A tryptophan stands out at this site, amid a spread of arginines and a short stretch rich in proline. The target was a large polyvalent protein associated domain-containing protein from Streptomyces, possibly just one domain of it, and the binder was a 65-residue minibinder. All structures and binding outcomes here were computed, with no measured affinities behind them.

Target sequence: MTATMTATACGSQEAGYLALRLPAGTWVRHEGDGIRRIWIAQPCACSLCMSATLLGAPGTHYELRTDDGDMAPLVHVRHTSVVPHLHPDELFRTYPPVLPLPRTAAHLRTLLSARFPGVRFSVRARRGWRLAVSWSGGPLDTEVATVAAPLLADYATPGRRRARPVTVTRFGRATHGTPLVDAITLNRR

Starting binder: MESYIYEIDGVTVEVQIDENDPEVQIIVEDEYLGYMIVELPKEILKIKSPEELARIYAKKYNENQ

Here is the predicted structure of the unmutated complex.
Amino acid sequence: MTATMTATACGSQEAGYLALRLPAGTWVRHEGDGIRRIWIAQPCACSLCMSATLLGAPGTHYELRTDDGDMAPLVHVRHTSVVPHLHPDELFRTYPPVLPLPRTAAHLRTLLSARFPGVRFSVRARRGWRLAVSWSGGPLDTEVATVAAPLLADYATPGRRRARPVTVTRFGRATHGTPLVDAITLNRR
Amino acid sequence: MESYIYEIDGVTVEVQIDENDPEVQIIVEDEYLGYMIVELPKEILKIKSPEELARIYAKKYNENQ
């Protein structure tokens, strides 16, 4: 049995899926390669993206540049592979910090294990800010969904959070941030 | 689900193996907020151990710094 929980879209469906969510000039990291480098994001201006804009399609890609120009820009970066950088002075004033996706997976696994003792959960971080949860027997998917629902982002009410920030300690290191995801797949076997 | 954890060259690598998922997942995390997720067919484990996979992807992560 497979069910999918999806984040609430911002004002419209296109805004939640296709619109660029981060203002130009936002400090970000590139999720796909995990590089420590902090980038500055702006809407992609390559010929493909400019053509799509002229045809009225919403933007779906960023151009990423370094602060001092010490590296070539990354062009045509899909918005789903970009995460906000948690620069303390900027993000705490403007946006709440977002927990790295692997840490969000660990957090949900802890919540599920506490709520349903004796059930073995697999919680995997998937590209595109998604989590995949699977288990055998035990609770129904609707019961698991109740535990997982606060992790879904709510883009319809910017600046408001469903989940409170948490500290996740793994491998001897503590990471603090808000556990937010765009989708959660539930697979009860 | 089995989880193999290695500390290699300043990063932490977790190799996750789930009996019900056709892919092994390799997660590299640095000391800040950086991470990398790699998914490979489980058949790779017939050729390379979890530790060998961890060393490969720790190196790849660090080379992209």

Each design applied one or two swaps to the running best, initially the starting binder, and was compared with it.

## Design 1: Y35S

Binder Y35, on the fourth strand, lay against target P100, L101 and P102 and hydrogen-bonded to target E31. With serine there, predicted affinity fell. No reliable bound arrangement emerged. Serine keeps a hydroxyl but probably cannot cover this nonpolar patch as a ring can.

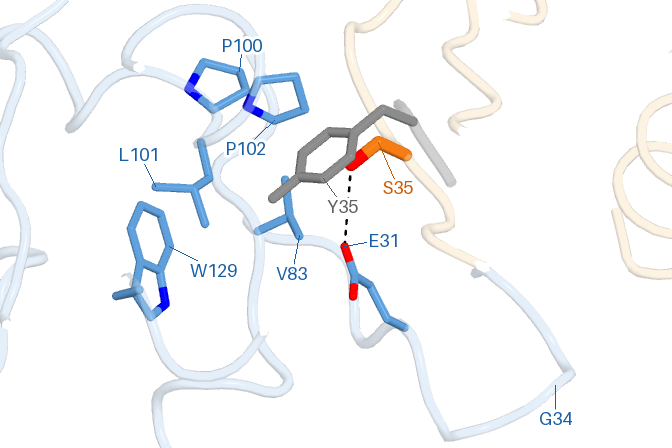
Y35S near target E31, P100, L101 and P102, with the old side chain gray, the new one orange and target residues blue. In every panel, a dashed line is a polar contact in that particular model; only those that persist from model to model count as bonds in the text.

## Design 2: N20K+I27F

The binder's loop residue N20 rested on target R189, and its third-strand I27 on target P102. The pair of swaps was computed to be strongly unfavorable, and the complex could not be modelled with confidence. Lysine may have repelled R189, or phenylalanine crowded P102; the effects could not be separated.

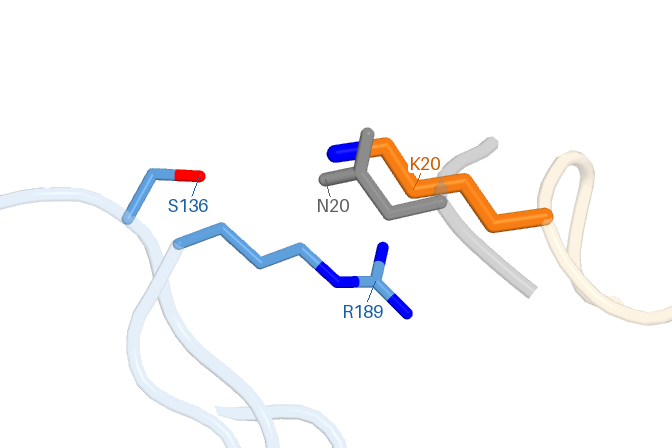
N20K beside target S136 and R189.

## Design 3: L33G

Binder L33, on the fourth strand, contacted target P100. Removing its side chain left predicted affinity about unchanged. Glycine only grazed target P84, H85 and P100, suggesting that the leucine had contributed little.

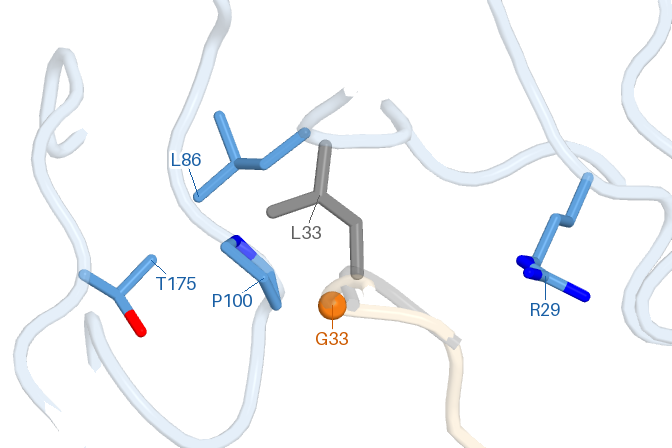
L33G with target R29, L86, P100 and T175.

## Design 4: D18N

D18, in a binder loop, hydrogen-bonded to target S122. The asparagine variant was expected to be a weaker binder. N18 still touched S122 but without the hydrogen bond, and binder Y35 lost its bond to target E31. The nearly identical shapes suggest that the carboxylate mattered, as an acceptor or as a charge near target R124.

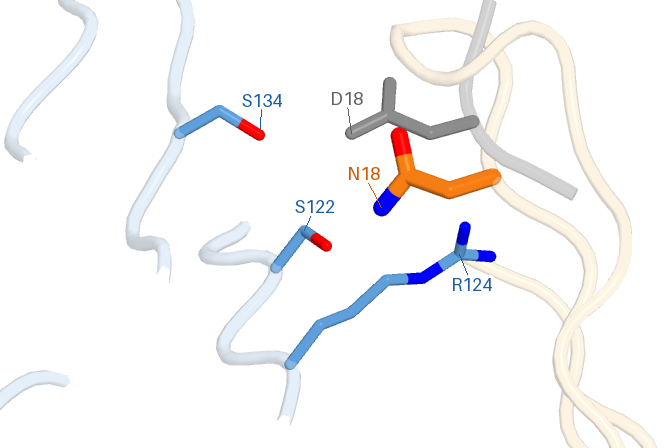
D18N with target S122, R124 and S134.

## Design 5: E14V

Binder E14, on the second strand, formed a salt bridge with target R170. Valine was computed to be unfavorable. Its binding mode was uncertain, but a short, uncharged side chain cannot keep that bridge, which was the likely cost.

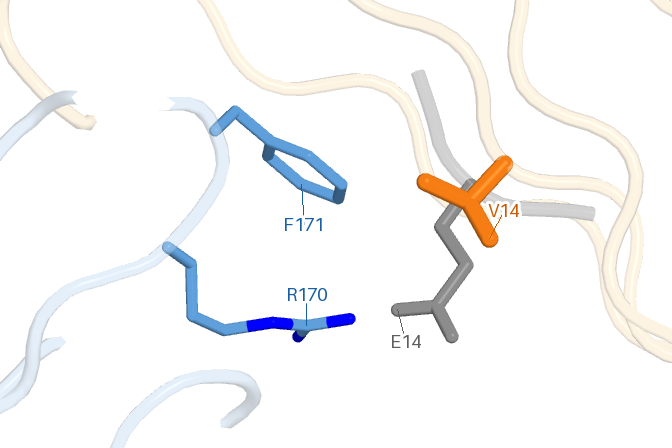
E14V beside target R170 and F171.

## Design 6: G34Q+Y35Q

Binder G34 had no persistent target contact, while Y35 covered target P100 to P102 and bonded to target E31. Predicted affinity fell sharply, and no dependable pose was found. Losing the ring again was a plausible cause, although the swap at 34 may have contributed.

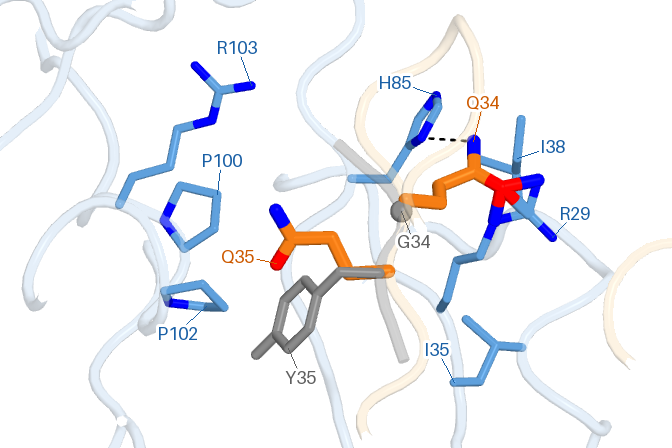
Y35Q and G34Q with target I35, H85, P100, P102 and R103.

## Design 7: Q25D+Y35F

On the binder's third strand, Q25 leaned on target R124 and hydrogen-bonded to the backbone of target A125; Y35 still covered the proline patch. This design was expected to be a stronger binder and became the running best.

D25 formed salt bridges with target R124 and R126. F35 gave up the bond to target E31 but kept P100, L101 and P102 and also contacted the tryptophan, W129. Better charge pairing, a more nonpolar ring or both could have outweighed the losses, which included binder Q16's backbone bond to R124.

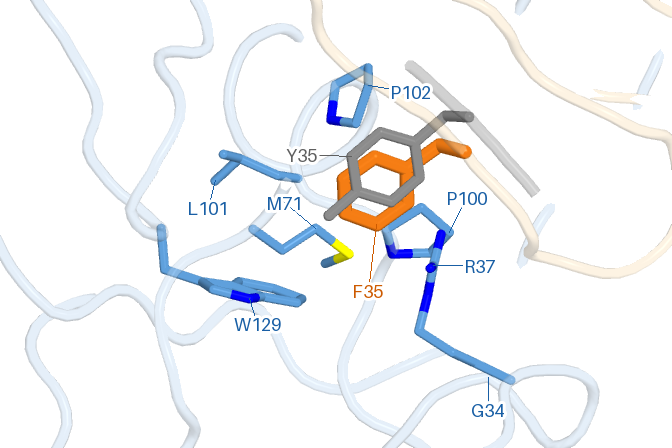
Y35F with target P100, L101, P102 and W129.

## Design 8: I37D

In the new running best, binder I37 sat on the fourth strand against target A125 and R127. Aspartate was computed to be very unfavorable and gave no trustworthy pose. Despite the nearby arginines, this spot probably needed nonpolar bulk, and a partly buried carboxylate is costly to strip of water.

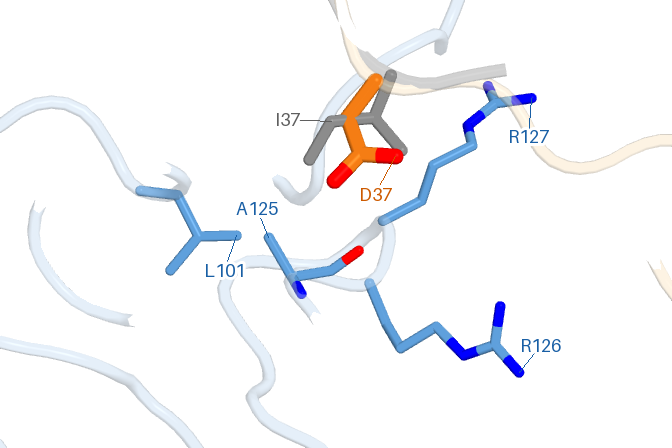
I37D laid onto the earlier design's pose, with target L101, A125, R126 and R127.

## Design 9: L33D

Binder L33 now touched target T175 as well as P100. With aspartate, predicted affinity rose, and the swap was carried forward.

D33 kept both neighbors while adding a salt bridge to target R173 and a hydrogen bond to T175. Binder E29 and D30 also engaged R173, while binder T12 lost its bond to it. Since glycine had made little difference here, the gain probably came from the new polar interactions rather than from removing leucine.

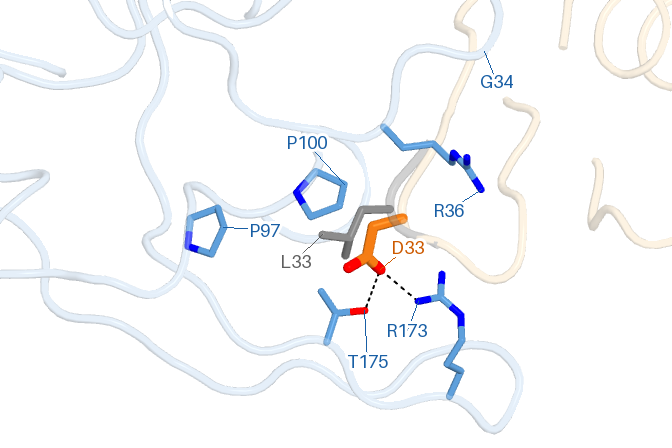
L33D with target P100, R173 and T175.

## Design 10: F35H

Binder F35 nestled against target P100, L101, P102 and W129. The histidine variant was expected to be a weaker binder. H35 touched the same residues, and hydrogen bonds even returned elsewhere, so the contacts did not explain the drop. A smaller, more polar ring may suit this greasy surface less well.

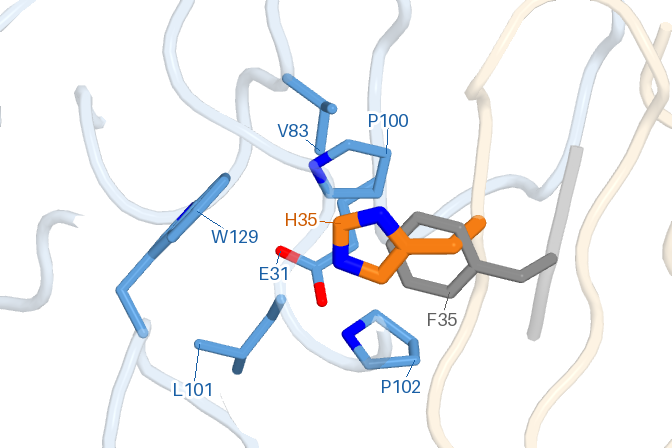
F35H with target E31, P100, L101, P102 and W129.

## Design 11: Y61I+N64D

Both swaps lay in the binder's second helix, where Y61 rested on target G34 and N64 brushed target D33. Together they were computed to be unfavorable. I61 had no lasting target contact, and D64 remained at the fringe of target D33. Lost ring packing or repulsion between the aspartates could have been responsible.

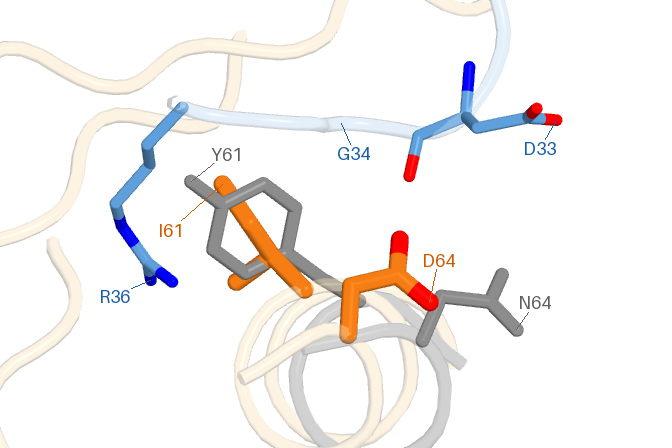
Y61I and N64D with target D33, G34 and R36.

## Design 12: E14Y

Binder E14 was still paired with target R170. Tyrosine brought a large fall in predicted affinity. Y14 lay against R170 and target F171, but the salt bridge was gone and binder T12 lost its contact with F171. Taken with the valine result, this suggested that packing could not replace the charge.

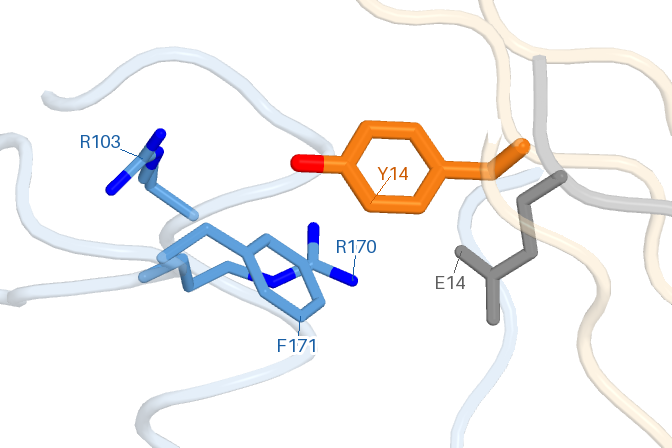
E14Y with target R103, R170 and F171.

## Design 13: F35S+M36Y

Binder F35 spanned the patch from target P100 to W129, whereas neighboring M36 made no regular target contact. This design was expected to be a much weaker binder. S35 reached only P102, Y36 found no stable partner, and binder I37 and E39 lost hold of target R126. Uncovering the patch was the likeliest cause, consistent with Y35S, though M36Y was never tried alone.

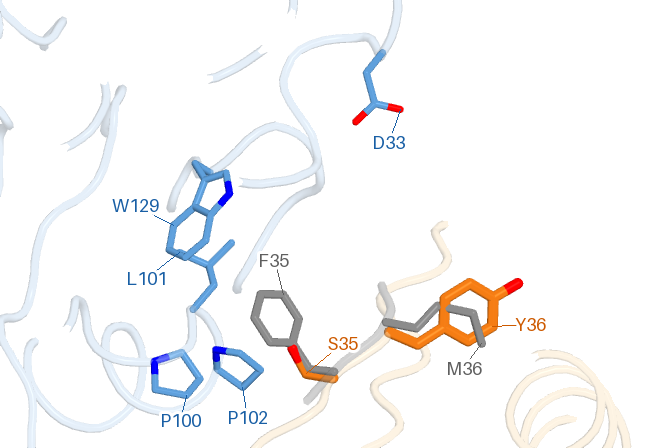
F35S and M36Y with target P100, L101, P102 and W129.

## Design 14: D25N+G34R

Binder D25 bridged target R124 and R126, and binder G34 skimmed target I35 and R36. The combination was computed to be favorable and became the running best.

N25 traded the salt bridges for hydrogen bonds to R126 and the backbone of target A125, while R34 held no consistent target contact. In the binder's loop, D18 gained a salt bridge to R124 and E19 one to target R189, but E23, E29 and E39 lost bridges. Asparagine can donate a hydrogen bond as aspartate cannot, and arginine may have steadied the binder's strand, but neither swap could be credited alone.

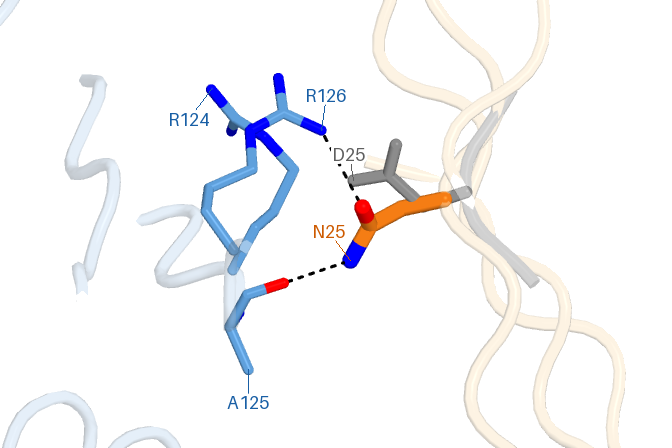
D25N with target R124, A125 and R126.

## Design 15: D18N+E19H

The binder's D18 and E19 were paired with target R124 and R189, respectively. Predicted affinity dropped steeply. N18 made only glancing contact with target S122 and S134, H19 had no settled partner, and binder N20 and N25 lost hydrogen bonds to target R189 and R126. Removing the acids probably loosened the loop from the arginines, in keeping with D18N alone.

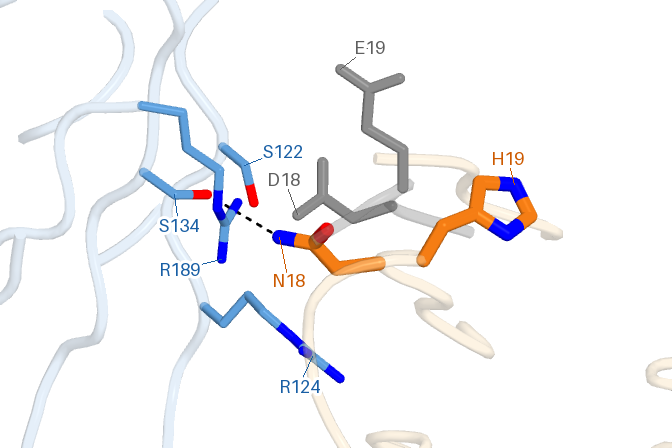
D18N and E19H with target S122, R124, S134 and R189.

## The best design

Design 14 was the best overall, differing from the start by Q25N+L33D+G34R+Y35F. It was expected to be a far stronger binder than the starting sequence, and its interface was modelled with confidence.

Final binder: MESYIYEIDGVTVEVQIDENDPEVNIIVEDEYDRFMIVELPKEILKIKSPEELARIYAKKYNENQ

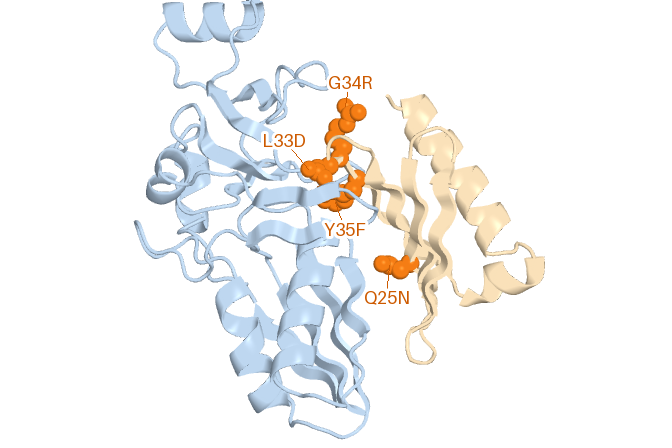
The final complex, with the target pale blue, the binder pale orange and side chains that differ from the start as orange spheres.

## What this target wants

The predictions favored a nonpolar center with acids around it. At the center, binder position 35 did best with a large ring over target P100, L101, P102 and W129, phenylalanine in the best design, and position 37 with nonpolar bulk against target A125. Binder I27 rested on target P102, and binder I5 and T12 on target F171, though none was tested alone.

Around that center, the predictions favored binder E14 for target R170, D33 for target R173 and T175, and an acidic loop, with D18 facing target R124 and probably E19 facing R189. Binder position 25 did not need a charge, as asparagine bonded to the target's A125 backbone in the best design.

The swaps to avoid, on these predictions, were small or polar replacements at binder 35 and loss of the acids at 14 or 18. Even on so arginine-rich a surface, an acid was disfavored at 37, where it replaced nonpolar packing.